Engineer: A glutamate juts from an alanine-rich helix on our target, a protein-tyrosine-phosphatase from Actinomycetes.

The target sequence is: MTRHLLFVCHANIVRSRAAELLARDYDGVNGDWEFDSAGVHALTGHPVDTDMGQALAAYGIDTAGSRGARQIDGDHIDAADLILTFERAHRDFVVRNFPVAARRTLTLRRAAQLLENPPRRAEGVSLCVNDDRAYTEADDFADPVGLGPAAAVAAAAEIHQLLAVTLRGIGAIR

The starting 64-residue minibinder is: MVRVMKVNYKGFEFTLFKLSYPSNPDKPYRLVGYRPGYRPASIAASEDDDLEDLFEYLRELILQ

Modelled complex:
Amino acid sequence: MTRHLLFVCHANIVRSRAAELLARDYDGVNGDWEFDSAGVHALTGHPVDTDMGQALAAYGIDTAGSRGARQIDGDHIDAADLILTFERAHRDFVVRNFPVAARRTLTLRRAAQLLENPPRRAEGVSLCVNDDRAYTEADDFADPVGLGPAAAVAAAAEIHQLLAVTLRGIGAIR
Amino acid sequence: MVRVMKVNYKGFEFTLFKLSYPSNPDKPYRLVGYRPGYRPASIAASEDDDLEDLFEYLRELILQ
């Protein structure tokens, strides 16, 4: 049975789109997970940010023809086994508007932290849904939009590294 | 992250960022190499790294 991972940021043109596309194309992905993304205040229909699109080319990803940004809704929430946001504010939005998803909604940085050195025989999704610690500003991943192409490249690289930990921890890659 | 340096080196723009929450604590910087028309490249870096060595490494990656 295929599980669903939903990435969520503000506009769905930079961070969550980068995470979706990087995860789908990640080296070693095994097909046990499908990836998707949405925004809490999406620029609906808007393409991937130009600077982020150029940054993703370093990973062999062509963003031309990718679907446009979309607003998070109840169908996205209901389909997702795990929801990873980029900021506490995005997580707060999801939890406030879709309280049924509270336990399966974390920031990406928190998920990576939990999954970096998991207890032996711990199941990765269970570690995420059982986490109850308070979030801090260290859990936020800053928006690189408007800071130029080098900032987009650095952000994509950081997302890619966080995904290596997270995808391995949930069994999406070897 | 905070930009701490930006230089042009042999026709490439290199930008060094200090990461607030680095994935690898031993490498708290990220160096980005950029040139229009080429795919960019980046590498995590420590305070002890020789930046010119990293410039050459990234330049070779971008040019290949």

Analyst: Every structure and binding outcome here is computed from a model of the interface, not measured.

Engineer: The binder's loop residue Tyr21 touches target Ala138 and makes a backbone hydrogen bond to Arg109. Does tryptophan in place of Tyr21 improve or spoil binding?

Analyst: Neither, by prediction, so tyrosine stays. Tryptophan keeps both contacts, suggesting that either ring serves.

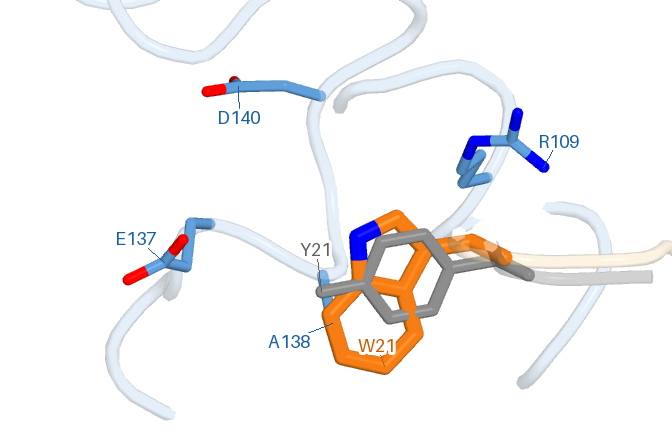
Tryptophan (orange) in place of binder Tyr21 (gray), with target Arg109 and Ala138 (blue). Each close-up shows one of several predicted models, with close polar atoms joined by dashes; the description keeps to bonds found in a majority of the models.

Engineer: Phe17, on the binder's second strand, lies against target Ala150, Ala151 and Ala154. Does leucine in its place weaken or strengthen the association?

Analyst: It weakens the predicted association. Leucine reaches only Ala150, and binder Val32 and Tyr34 also lose packing. Such small alanines probably need a broad ring to cover them.

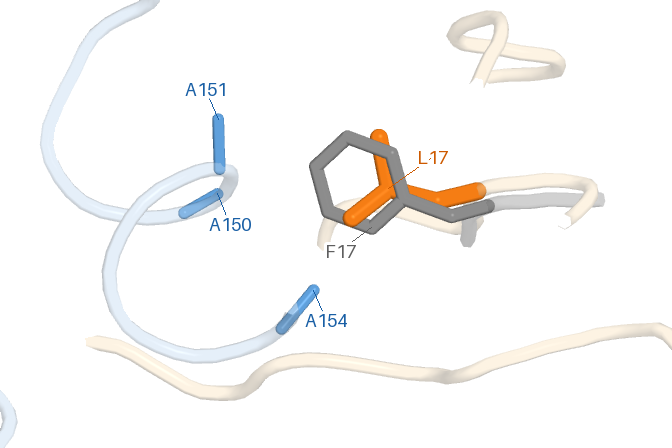
Leucine in place of binder Phe17, with target Ala150, Ala151 and Ala154.

Engineer: Does alanine in place of Phe17, over that same patch, enhance affinity?

Analyst: No, predicted affinity falls sharply, and the binder cannot be placed reliably. A methyl group likely leaves the patch uncovered.

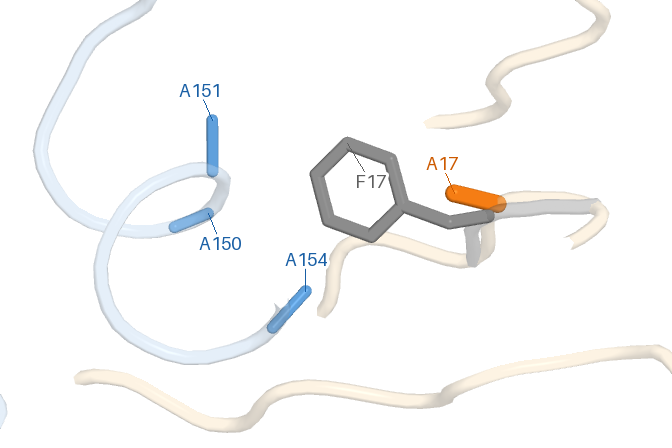
Alanine in place of binder Phe17, overlaid on the earlier pose, with target Ala150, Ala151 and Ala154.

Engineer: Val32, on the binder's third strand, meets target Ala150, Val153 and Ala154. Does isoleucine in its place bind better?

Analyst: No, it is predicted to bind far worse, with no dependable arrangement. The fit may be too snug for an extra carbon.

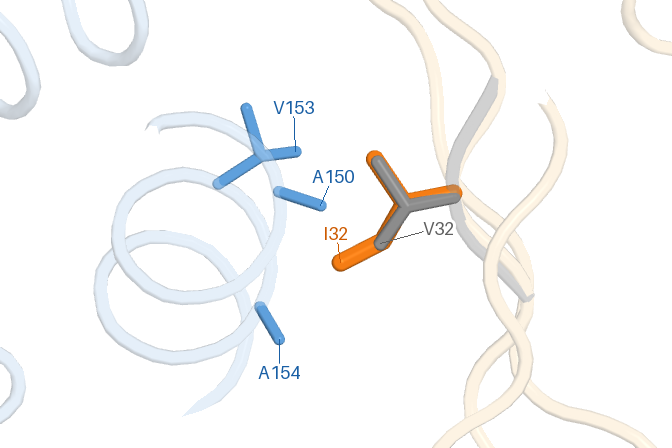
Isoleucine in place of binder Val32, overlaid on the earlier pose, with target Ala150, Val153 and Ala154.

Engineer: On that strand, Tyr34 rests on target Pro149. Would you expect lysine in its place to destabilise the complex?

Analyst: Yes, severely, and the modelled docking becomes uncertain. A flexible, charged chain probably cannot replace an aromatic face against proline.

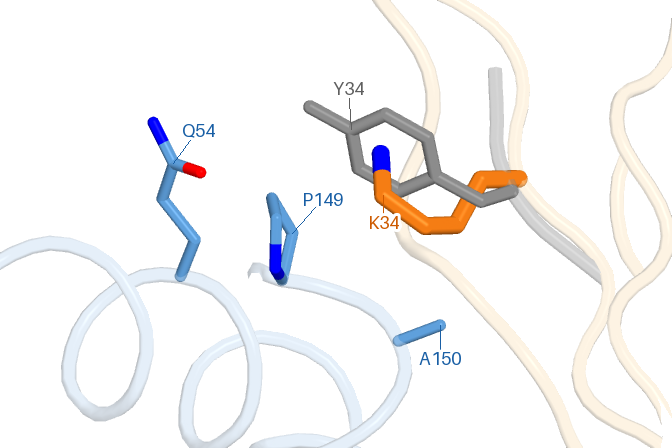
Lysine in place of binder Tyr34, with target Gln54, Pro149 and Ala150.

Engineer: The binder's loop residue Leu19 touches target Glu158. Is tryptophan in its place likely to gain or lose affinity?

Analyst: Predicted affinity holds, so leucine stays. Tryptophan adds target Phe141, Ala154 and Ala155, but wider contact brings no evident benefit.

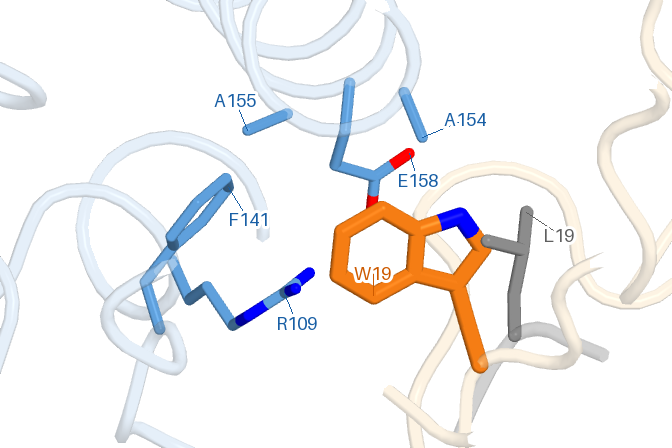
Tryptophan in place of binder Leu19, with target Phe141, Ala154, Ala155 and Glu158.

Engineer: In that loop, Ser23 hydrogen-bonds to target Glu158 and touches Gln161. Does leucine in place of Ser23 improve or spoil binding?

Analyst: It greatly improves predicted binding and enters the parent sequence. Leucine loses the hydrogen bond but stays against Gln161. Nonpolar packing may be worth more here than a bond that water competes for.

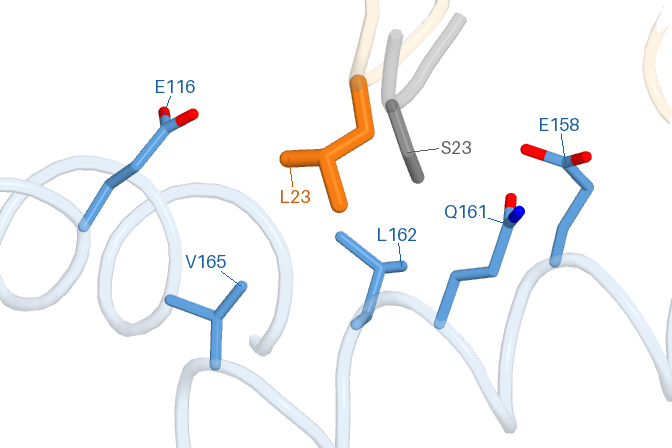
Leucine in place of binder Ser23, with target Glu158, Gln161 and Leu162.

Engineer: Binder Tyr21 now touches target Glu137 as well as Ala138 and Arg109. Does tryptophan in its place weaken or strengthen this association?

Analyst: Neither, in the model. The contacts are unchanged, and tyrosine remains.

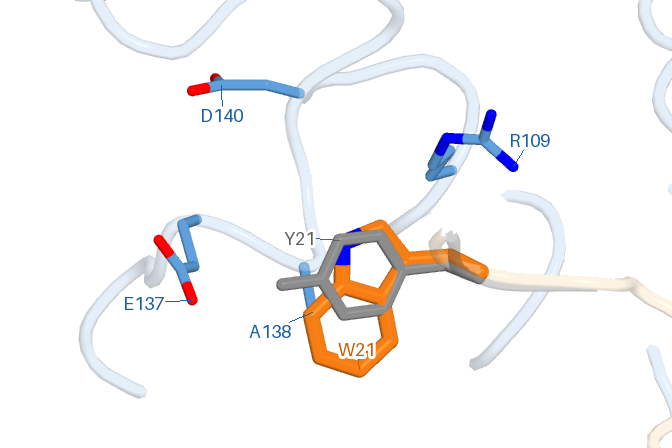
Tryptophan in place of binder Tyr21, with target Arg109, Glu137 and Ala138.

Engineer: Ala41, on the binder's fourth strand, grazes target Val153. Does methionine in its place enhance affinity over the parent sequence?

Analyst: No, computed affinity is diminished. Methionine finds no lasting partner, and binder Tyr34 leaves target Pro149, so the longer chain may shift the fit.

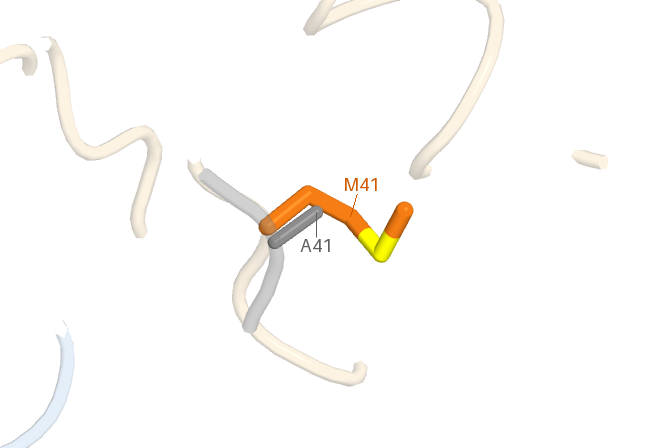
Methionine in place of binder Ala41, with no target residue near enough to draw.

Engineer: Its neighbour Ser42 just brushes target Val153 and Ala157. Does histidine in place of Ser42 bind better?

Analyst: No, predicted binding is far worse. Histidine packs against both, while binder Leu19 loses its contact with target Glu158 and binder Arg30 loses its salt bridge there. The ring may crowd the interface.

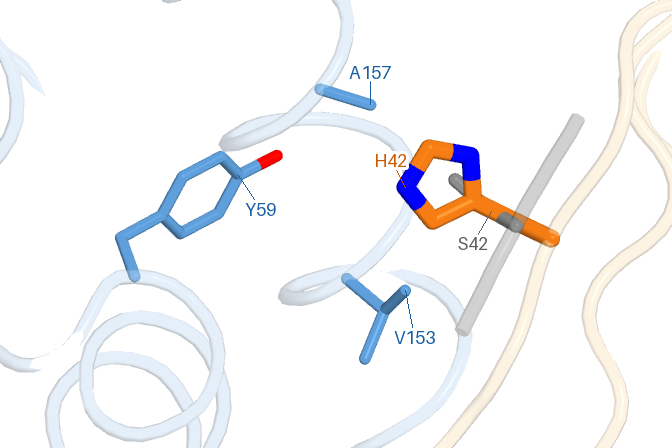
Histidine in place of binder Ser42, with target Tyr59, Val153 and Ala157.

Engineer: Binder Leu23 leans on target Gln161. Would aspartate in its place destabilise the complex?

Analyst: Yes, a large destabilisation is predicted, without a trustworthy binding mode. Nearby target Glu158 and Glu116 may repel the added negative charge.

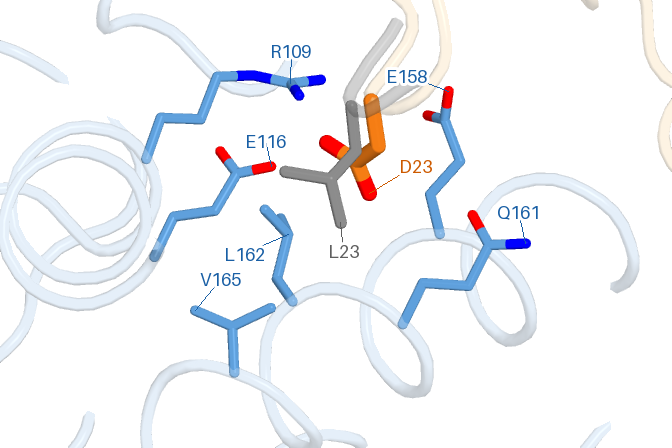
Aspartate in place of binder Leu23, with target Glu116, Glu158 and Gln161.

Engineer: Binder Tyr21 lies against target Glu137 and Ala138. Is aspartate in its place likely to gain or lose affinity?

Analyst: It is expected to lose a great deal. The backbone bond to target Arg109 survives, but that packing disappears. Both the missing ring and an acid near Glu137 could contribute.

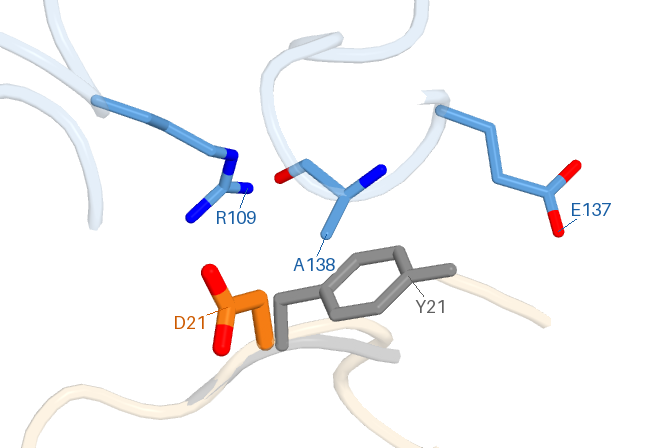
Aspartate in place of binder Tyr21, with target Arg109, Glu137 and Ala138.

Engineer: In another binder loop, Arg39 hydrogen-bonds to the backbone of target Ala57. Does isoleucine in place of Arg39 improve or spoil binding?

Analyst: It improves predicted binding and joins Leu23 in the parent sequence. Isoleucine settles on target Ala57 and Ala58, whose methyl groups probably suit a nonpolar partner. The gain comes despite binder Leu19 and Arg30 losing contact with target Glu158.

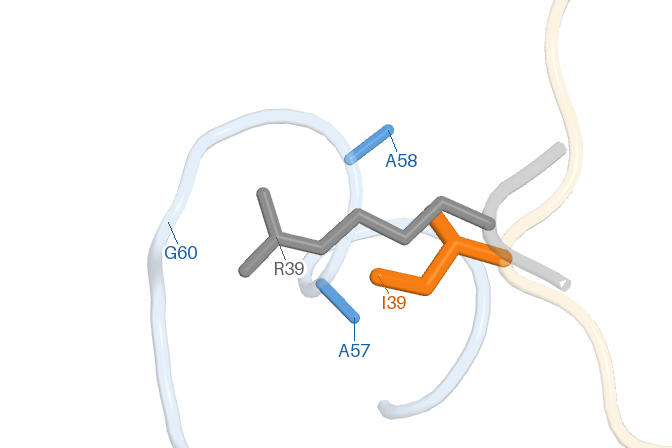
Isoleucine in place of binder Arg39, with target Ala57 and Ala58.

Engineer: Binder Leu23 now meets target Gln161 and Leu162. Does proline in its place weaken or strengthen the association?

Analyst: It greatly weakens the modelled association. Only the Gln161 contact remains. Proline's short reach or constrained backbone may be responsible.

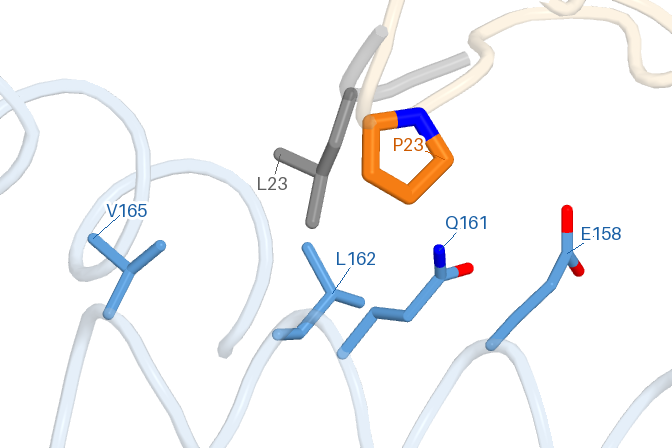
Proline in place of binder Leu23, with target Gln161 and Leu162.

Engineer: In this parent sequence, binder Tyr21 touches just target Ala138. Does tryptophan in its place enhance affinity?

Analyst: No, predicted affinity is comparable, so the mutation is not kept. Tryptophan regains target Glu137 and the backbone bond to Arg109, apparently to little effect.

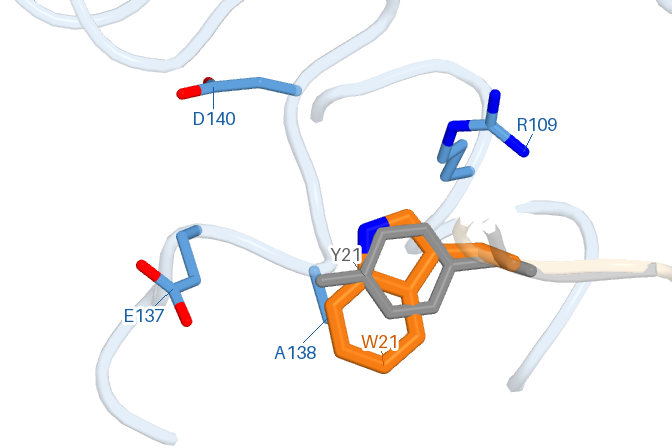
Tryptophan in place of binder Tyr21, with target Arg109, Glu137 and Ala138.

Engineer: The binder's loop residue Pro22 has no consistent target contact. Does serine in its place bind better?

Analyst: Yes, predicted binding goes up, and Ser22 is carried forward. Serine only skims target Gln161, but binder Tyr21 trades target Ala138 for Glu116 and a backbone bond to Glu158, which binder Leu19 also touches again. Removing proline probably lets the loop resettle.

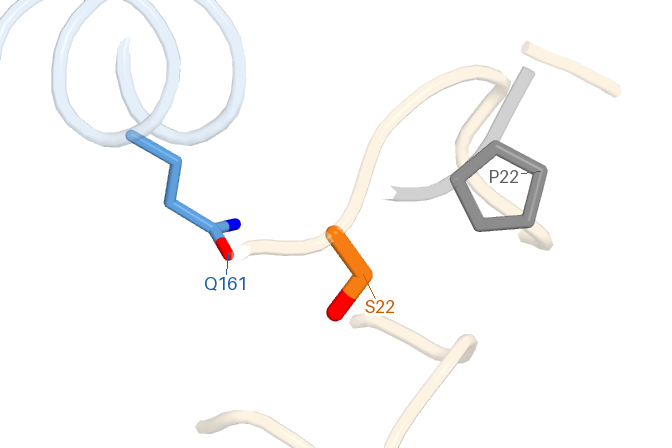
Serine in place of binder Pro22, with target Gln161.

Engineer: With binder Leu19 back on target Glu158, is phenylalanine in its place likely to gain or lose affinity?

Analyst: A large loss is predicted. The ring adds target Ala154, but binder Tyr21 loses target Glu116 and Glu158. Tryptophan is tolerated in the earlier trial, so disturbance of the resettled loop seems likelier than size alone.

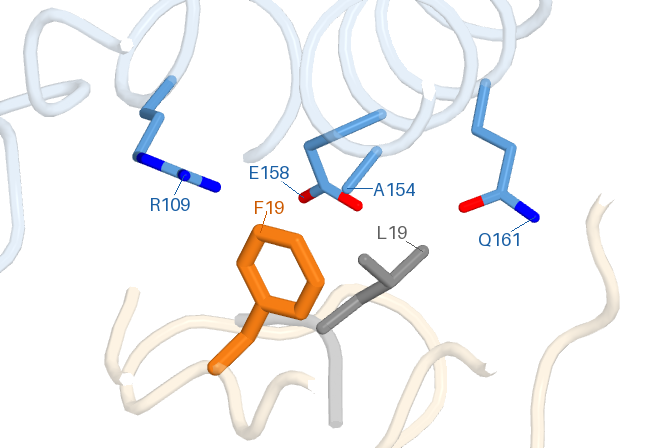
Phenylalanine in place of binder Leu19, with target Ala154 and Glu158.

Engineer: Would leucine in place of binder Ser22, which hardly reaches target Gln161, destabilise the complex?

Analyst: Yes, the modelled complex is less stable. Leucine finds no regular contact, binder Tyr21 shifts from target Glu116 to Arg109, and binder Leu19 leaves target Glu158. Lacking proline is apparently not enough, and the loop may prefer something small and polar.

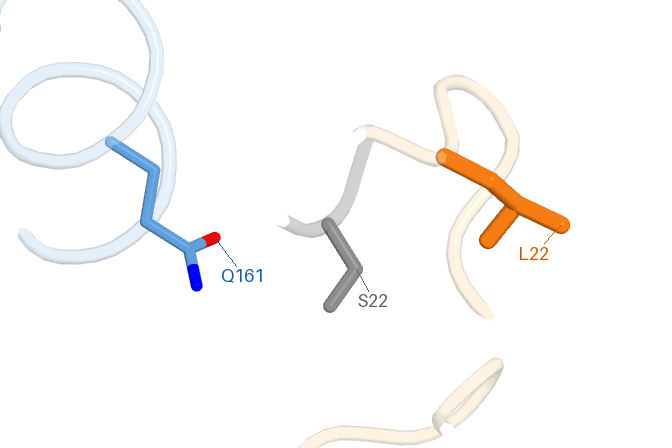
Leucine in place of binder Ser22, with target Gln161.

Engineer: Which design comes out best overall?

Analyst: The one with serine in place of Pro22, leucine in place of Ser23 and isoleucine in place of Arg39. It is predicted to bind far better than the start, with a confidently modelled interface.

Its sequence is: MVRVMKVNYKGFEFTLFKLSYSLNPDKPYRLVGYRPGYIPASIAASEDDDLEDLFEYLRELILQ

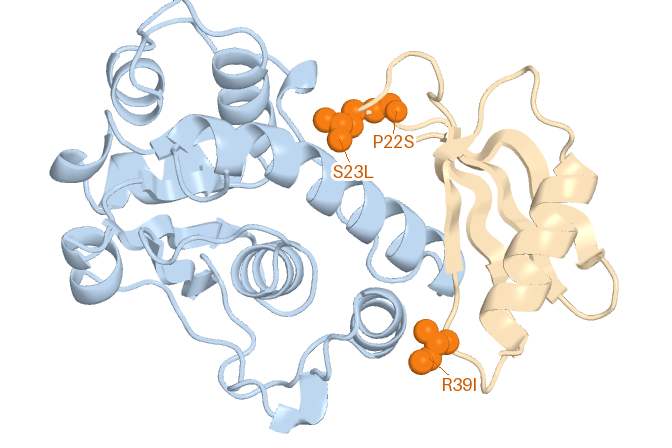
The final complex, with the target pale blue, the binder pale orange and the mutated side chains as orange spheres.

Engineer: What does this target want from a binder?

Analyst: The predictions favor close nonpolar packing along the target's alanine-rich helix. On the binder's strands, that means a broad ring at Phe17, a compact Val32, and aromatic Tyr34 against target Pro149. In the binder's loops, they favor nonpolar Leu23 against target Gln161 and Ile39 against target Ala57 and Ala58. A small Ser22, with Leu19 retained, appears to let the binder's aromatic Tyr21 hydrogen-bond to target Glu116 and lie against Glu158, Leu162 and Val165.

They disfavor acids at binder positions 21 and 23, proline at 22 or 23, leucine at 22, phenylalanine at 19, and added bulk at 32, 41 or 42. Extra contacts alone do not ensure better predicted binding, especially when neighbouring residues lose theirs.